Side-chain recognition between a minibinder and 4-carboxymuconolactone decarboxylase

A tryptophan, the only one in the target sequence, lay on a helix near the amino terminus, with nonpolar side chains of a 90-residue minibinder gathered around it. The target was 4-carboxymuconolactone decarboxylase from Bacillota, possibly a single domain of it. Nothing here rests on binding measurements; all structures and outcomes were computed.

Target sequence: MTNERYERGWEKLLEVDGDGGQRVMDSLSDIAPDLGKYIIEFTFGDIYSRDGLDLRQRELIAIASLTTQGGCEAQLNVHINAGLNVGLTAGEIVEALIQCAPYTGFPRVLNAVFEAKRIFKERHLI

Starting binder: SDIFERLAIKAIKKFFASLSEEDKEKIISVVSEFIEKGKLKSRLDRIMVLMHLKAFVKGLLNNGKEVTKEKLEDAVRLFLKNKDKPSPVV

Here is the predicted structure of the unmutated complex.
């Protein structure tokens, strides 16, 4: 049985990640289905559904946070794609990565820039 | 999931209504080719590839790029390459 947070979470996840949300749920279904439910309800149903910031702004923050943290390349791939999905341009994403440099340094920013480049090539944006 | 399929079908219909007839025809042509080749067998895979193409095409248009059959074919190939891989956590 689904609830309002779960359905709202799916709506937001579809907007942000397209077919990727189904892939996440499929990947977790045989080992940790409740973790998938928590991601949908909390991350997307609660946090992404708050007023005050739009999805473009939220994805800029997610991209910056994952870039700065480092070691989150799989999640960074998801969220650079999600940024494009919600209307960020490739140029805006590159500017967000550059903006991180004074605070996290060149190694983490360069790692993120090269991940972004791979994504932009795959999507024929460069 | 049934929720994904219901929401995805709604989003796909709205997306197609927003496209030029030329771009609709390109998408339909490319997807039909891959179905004919046996590469998109299940209903779920067909829904998922259309969601993938929706995001891909919107990205092209938002960045001032042309929608071409070659780019759409590459997008479907990328979807197929990745559909069985473990998905990263969002």
């Amino acid at each position: 049985m689904t609830n309002e947070r779960y359905e709202r979470g799916w709506e937001k996840l579809l907007e942000v990640d397209g077919d990727g949300g189904q892939r996440v749920m499929d990947s977790l279904s045989d080992i940790a289905p409740d973790l998938g439910k928590y991601i949908i309800e909390f991350t997307f149903g609660d946090i992404y559904s708050r007023d005050g910031l739009d999805l473009r702004q939220r994805e800029l923050i997610a991209i910056a946070s994952l870039t700065t943290q480092g070691g989150c390349e799989a999640q960074l791939n998801v969220h650079i794609n999600a940024g494009l999905n919600v209307g960020l341009t490739a140029g805006e994403i590159v500017e967000a990565l550059i903006q991180c440099a004074p605070y996290t340094g060149f190694p983490r920013v360069l790692n993120a820039v090269f991940e972004a480049k791979r994504i932009f090539k795959e999507r024929h944006l460069i | 999931s049934d929720i994904f399929e219901r929401l995805a079908i709604k989003a796909i219909k709205k997306f197609f209504a927003s496209l030029s007839e030329e771009d609709k025809e390109k998408i339909i042509s490319v997807v039909s080719e891959f179905i004919e080749k046996g590469k998109l067998k299940s209903r779920l895979d067909r829904i998922m590839v259309l969601m993938h193409l929706k995001a891909f095409v919107k990205g092209l248009l938002n960045n001032g790029k042309e929608v071409t059959k070659e780019k759409l074919e590459d997008a479907v190939r990328l979807f197929l390459k990745n559909k069985d891989k473990p998905s990263p956590v969002v």

That tryptophan, W10, was covered by I3, F4 and L7 of the binder's first helix. The binder's third helix ran from the region of target D19 to the target's carboxyl end, where the fourth helix joined it, and the binder's tail lay along target V24, A74 and V78. Each mutant carried one edit to the running best, which at first was the starting binder.

The L44→Y mutant was predicted to bind about as well as the start. In the third helix, leucine had only grazed target Q22, whereas tyrosine rested on it and hydrogen-bonded to target D26. Losses elsewhere may have offset this, as binder F4 left target D19 and binder V90 left target V24.

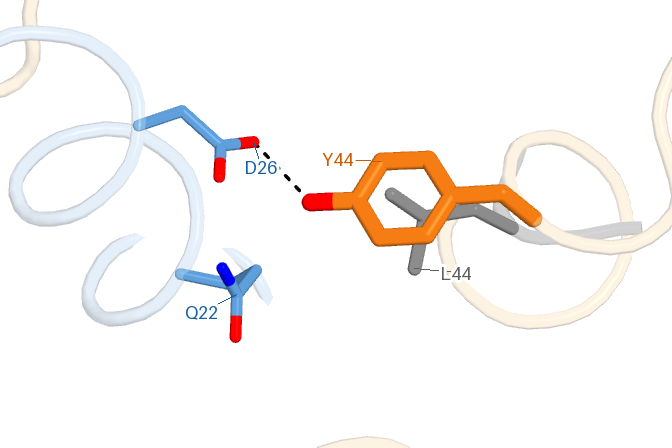
L44→Y beside target Q22 and D26, with the old side chain in gray, the new one in orange and target residues in blue. These views use one predicted model apiece and draw its polar contacts as dashes; a bond that most other predictions lack is treated as absent in the text.

For L78→H, in the fourth helix, expected binding was on par with the running best's. Leucine had leaned on target E122, which histidine scarcely reached, so close packing there seemed dispensable. In the binder's tail, V89 replaced V90 against target V24.

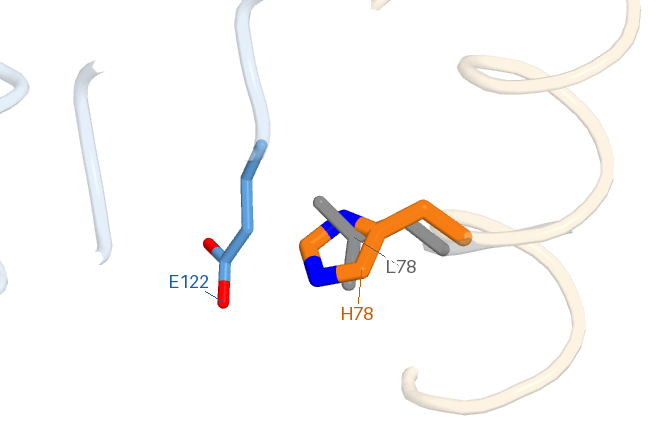
L78→H beside target E122.

The modelled complex bearing A8→G was likely no different in stability from the running best's. Alanine and glycine alike only brushed target L14 from the first helix, so the methyl group apparently contributed little. Binder V90 again parted from target V24.

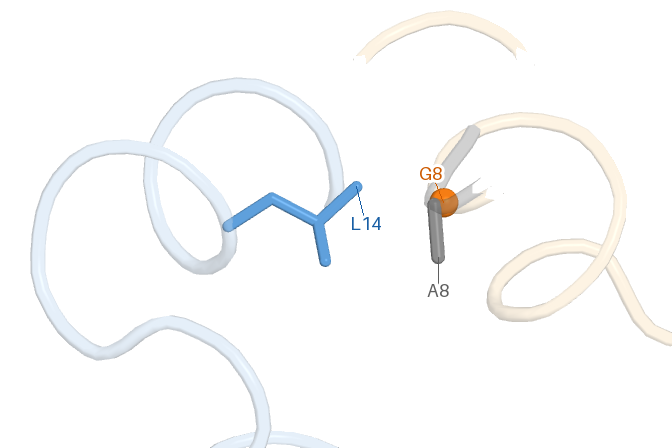
A8→G near target L14.

The model suggested that K65→V did not affect recognition of the target. Both residues lay against target L125 from the loop after the third helix, valine presumably standing in for lysine's hydrocarbon stem. The same V90 contact lapsed in the binder's tail.

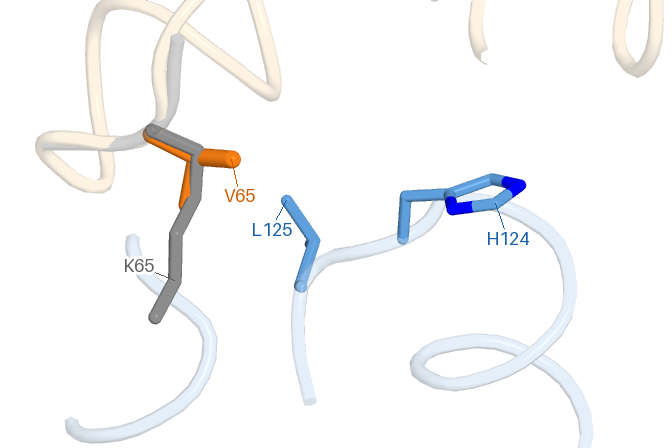
K65→V with target H124 and L125.

The P86→N mutant was predicted to bind about as well as the running best. This tail position hardly met target S27 with either residue, and trading a rigid ring for an amide altered no other contact.

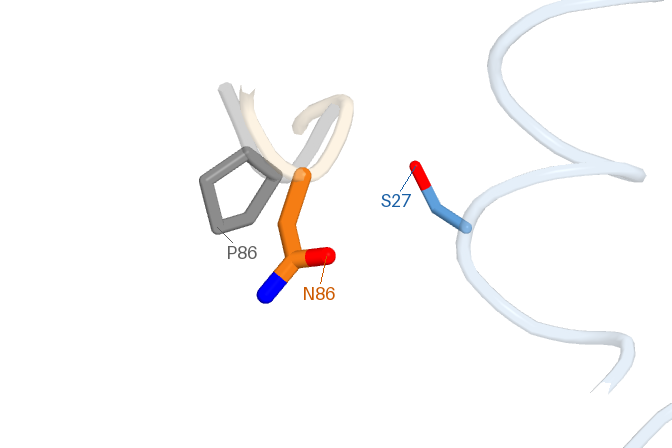
P86→N near target S27.

For A8→I, binding was expected to be weaker than the running best's. Isoleucine made firm contact with target L14, which alanine had only skimmed, but binder I3 lost its hold on target T2, Y6 and W10. Since glycine had been tolerated here, the likely fault was bulk that displaced the start of the first helix.

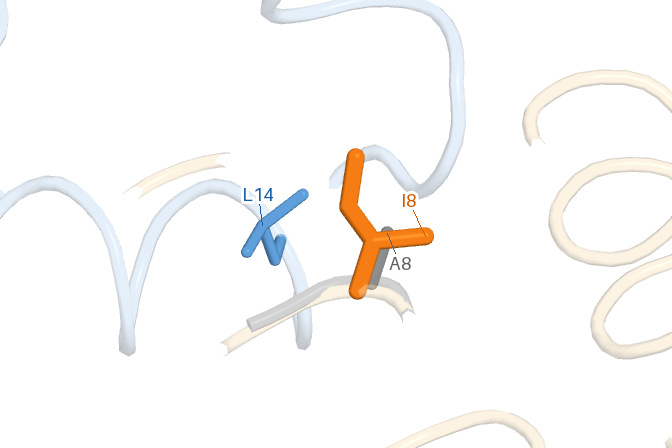
A8→I near target L14.

With S87→W, the computed complex was likely about as tight as before. In the tail, serine had touched target R23 and V24, with hydrogen bonds to the V24 backbone and, through its own backbone, to target S27. Tryptophan hydrogen-bonded to target D17 instead and spread over G20, R23, V24 and V78, while binder V90 left V24. The broader footprint appeared to be an even trade.

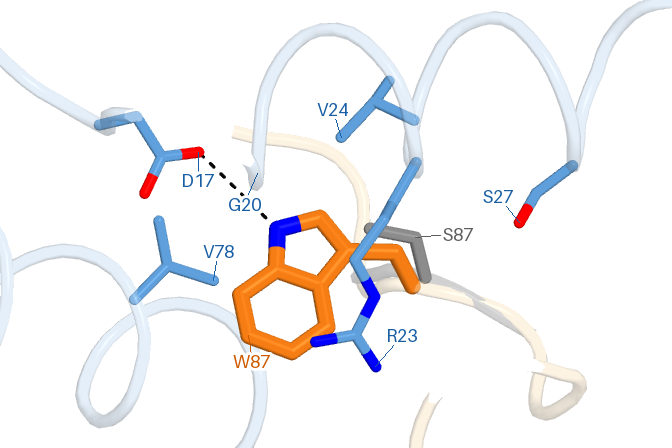
S87→W among target D17, G20, R23, V24, S27 and V78.

Modelling indicated that I3→V left recognition unchanged. The shorter side chain in the first helix gave up target T2 but stayed on Y6 and W10, suggesting that these aromatic partners mattered more. Binder V90 lost target V24 here too. None of the edits so far was carried forward.

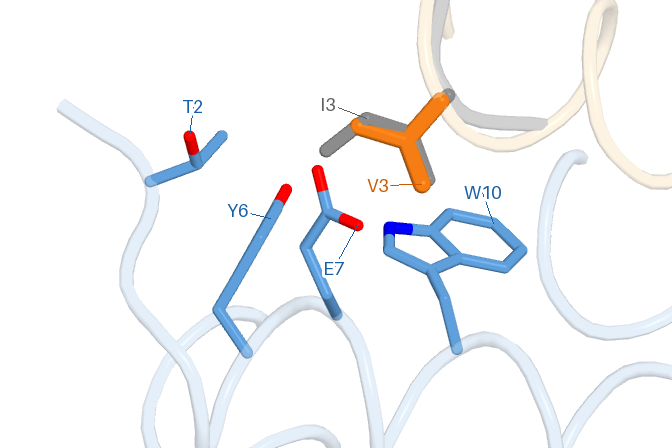
I3→V with target T2, Y6, E7 and W10.

The K54→R mutant was predicted to bind the target better, and it became the running best. Neither lysine nor arginine at this third-helix position held a lasting contact with the target. Binder V89 replaced V90 against target V24, but that exchange had also accompanied the neutral L78→H, so the contacts did not explain the gain.

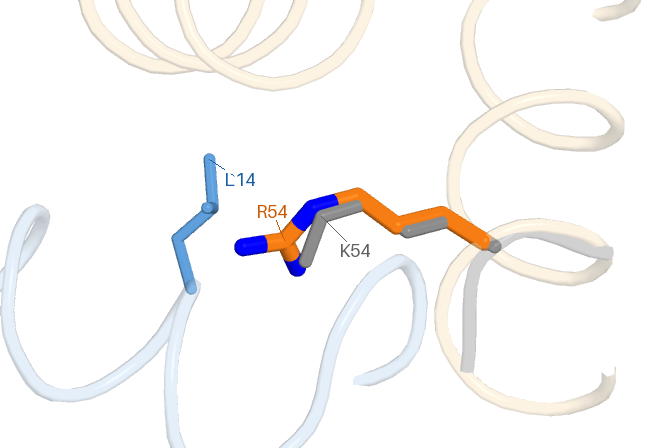
K54→R near target L14.

For P88→Y, expected binding was stronger than the running best's, and the edit was kept alongside K54→R. Proline in the tail had sat on target A74 and V78, whereas tyrosine lay on A74 and Q75. Elsewhere, binder R54 formed a salt bridge with target E15, binder L44 settled on target Q22, and the backbone of binder P86 hydrogen-bonded to target R23. The benefit may have come from the aromatic ring's fit, from this wider adjustment, or from both.

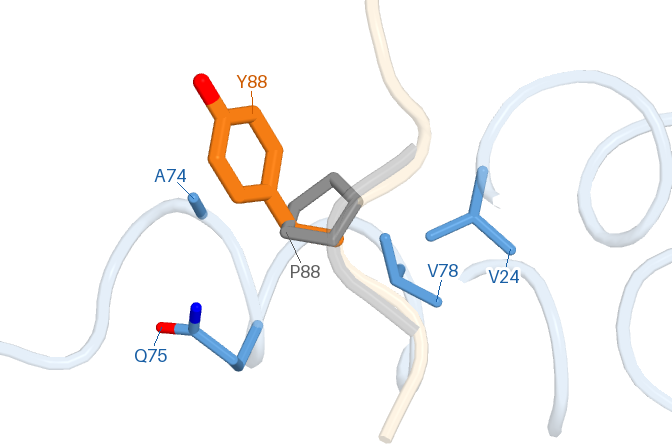
P88→Y with target V24, A74, Q75 and V78.

The modelled complex bearing L78→P was likely looser than the running best's. Proline lost leucine's contact with target E122, and binder R54, F79 and V89 separated from target E15, D19 and V24, respectively. New tail contacts with target I39, T43 and H79 did not compensate. Histidine had all but given up E122 without penalty, so the probable cause was distortion of the fourth helix by proline, which lacks a backbone amide hydrogen.

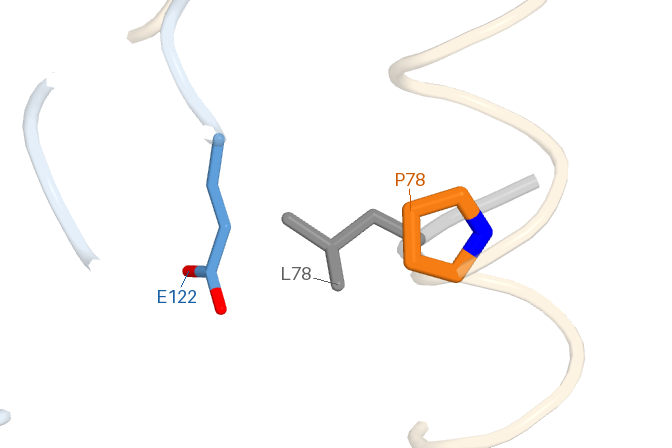
L78→P beside target E122.

The model suggested that E22→S had no effect on recognition. The position lay in the binder's second helix, where neither glutamate nor serine steadily engaged the target.

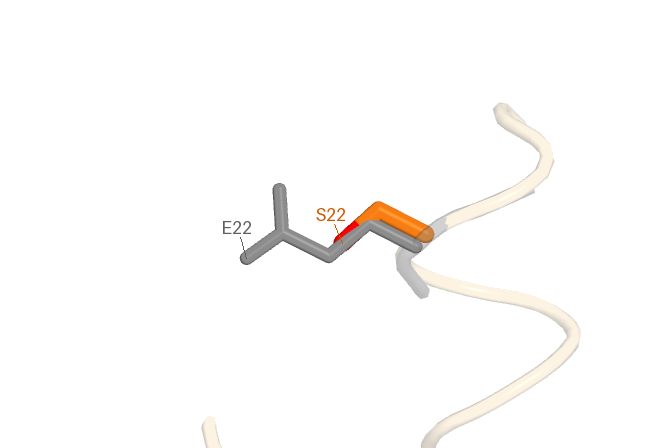
E22→S in the binder, with no target residue close enough to be drawn.

The N63→D mutant was predicted to bind worse than the running best. Late in the third helix, asparagine had touched target T89 and L125 and hydrogen-bonded to the backbone of target A90. Aspartate kept only L125. An amide can donate a hydrogen bond and a carboxylate cannot, which plausibly explained the difference. Binder R54 and F79 also lost target E15 and D19.

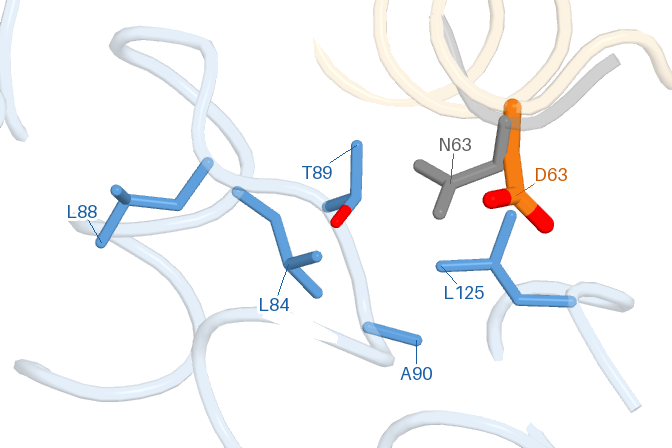
N63→D among target L84, L88, T89, A90 and L125.

For A55→R, binding was expected to fall below the running best's. Alanine in the third helix had offered only a backbone hydrogen bond to target R123. Arginine kept it, formed salt bridges with target D17 and D19, bonded to the D17 backbone and touched target N85. However, it also approached the positive charge of target R23, while binder I3, L44 and R54 lost target T2, Q22 and E15. Repulsion and displacement probably outweighed the new ion pairs.

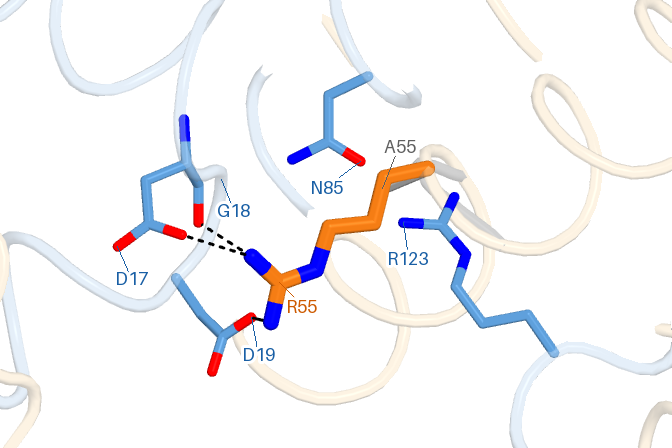
A55→R among target D17, G18, D19, N85 and R123.

With K71→R, the computed complex was likely neither tighter nor looser. Lysine in the fourth helix already rested on target H124. Arginine added a hydrogen bond to it as binder I3 slipped off target T2. The bond may have been worth little because water competes for such polar groups.

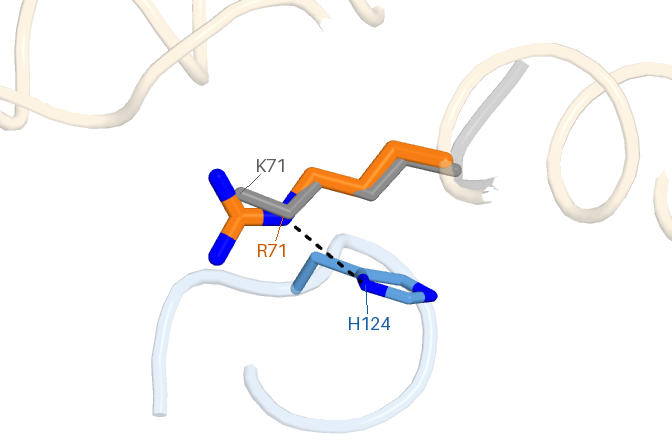
K71→R beside target H124.

According to the model, A55→L did not alter recognition. Leucine preserved alanine's backbone bond to target R123 and reached target N85, while binder L44 left target Q22. The position evidently had room for a larger residue, which pointed to charge or reach as arginine's problem there.

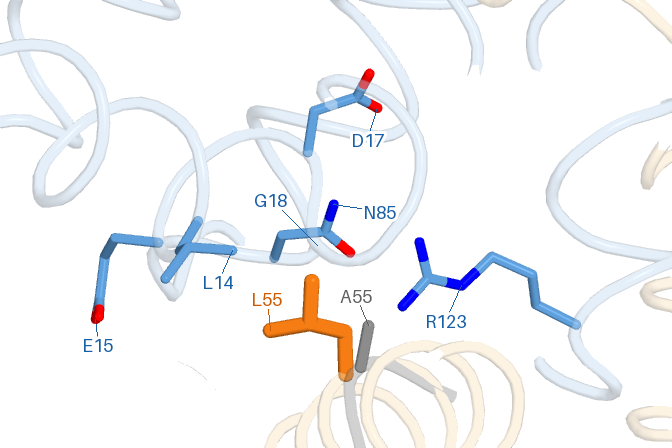
A55→L among target L14, E15, D17, G18, N85 and R123.

The F79→R mutant was predicted to bind about as well as the running best. Phenylalanine in the fourth helix had lain against target D19. Arginine added a salt bridge there but also pressed against the like-charged target R23, so attraction and repulsion may have cancelled. Binder P86 lost its backbone bond to R23, and binder D74 its packing against target H124.

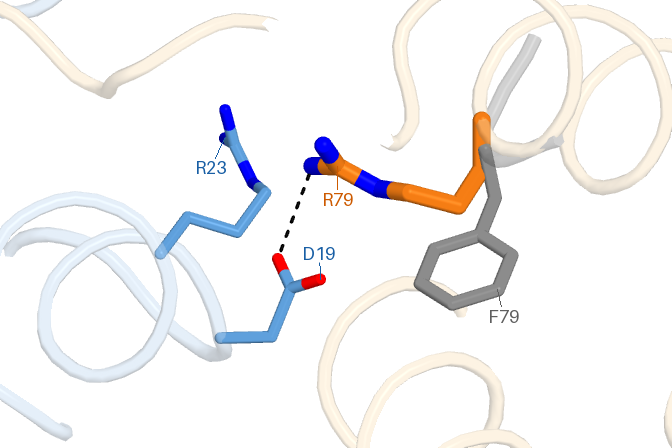
F79→R with target D19 and R23.

For M51→I, expected binding was stronger than the running best's, and the edit was retained. Both side chains reached from the third helix to target L14, G18 and D19, and the only other change was that binder P86 and S87 released target R23. The contacts gave no clear reason for the gain, although the less flexible isoleucine might fill the same patch at a lower entropic cost.

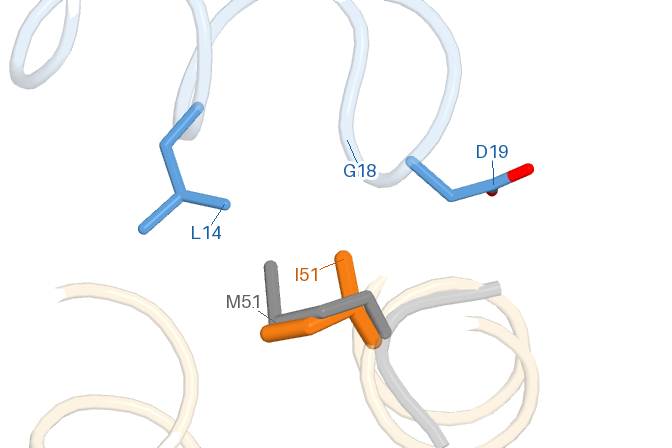
M51→I with target L14, G18 and D19.

The modelled complex bearing F4→D was likely looser than the running best's. From the first helix, phenylalanine had spanned target W10, L14, D19 and Q22, whereas aspartate only touched W10 and hydrogen-bonded to Q22. Binder S1, I3 and M48 lost target Q22, W10 and R23, and new contacts from binder H52, R54 and S87 did not make up the deficit. A small anion was presumably ill suited to a largely nonpolar patch bordered by acidic residues.

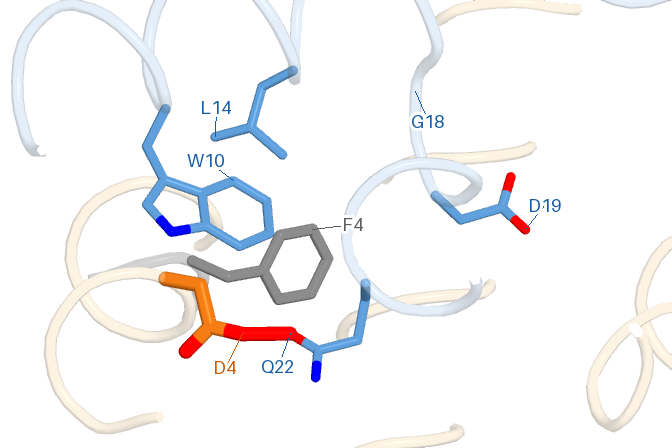
F4→D among target W10, L14, G18, D19 and Q22.

The best design overall combined K54→R + P88→Y + M51→I. It was predicted to bind far better than the start, and its interface was modelled with confidence.

Final binder: SDIFERLAIKAIKKFFASLSEEDKEKIISVVSEFIEKGKLKSRLDRIMVLIHLRAFVKGLLNNGKEVTKEKLEDAVRLFLKNKDKPSYVV

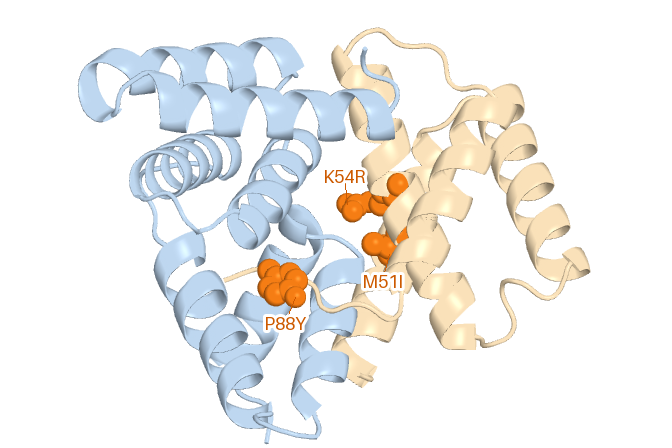
The whole final complex, with the target in pale blue, the binder in pale orange and the side chains that differ from the start as orange spheres.

The predictions favored nonpolar cover for the target surface around W10 and L14. On the binder, that meant phenylalanine at position 4, isoleucine or valine at 3, a small residue at 8, and isoleucine over methionine at 51. They also favored arginine at binder position 54, which in the final model joined K58 in pairing with target E15, an amide at 63 for the backbone of target A90, and tyrosine at 88 against target A74 and Q75. Binder positions 22, 44, 65, 71, 79, 86 and 87 accepted the replacements tried, with no predicted gain even where contacts were added.

The predictions disfavored bulk at binder position 8, a carboxylate at 4 or 63, proline within the helix at 78, and arginine at 55. Target D19 appeared to be a poor place to seek a salt bridge, because each arginine that paired with it also came close to target R23.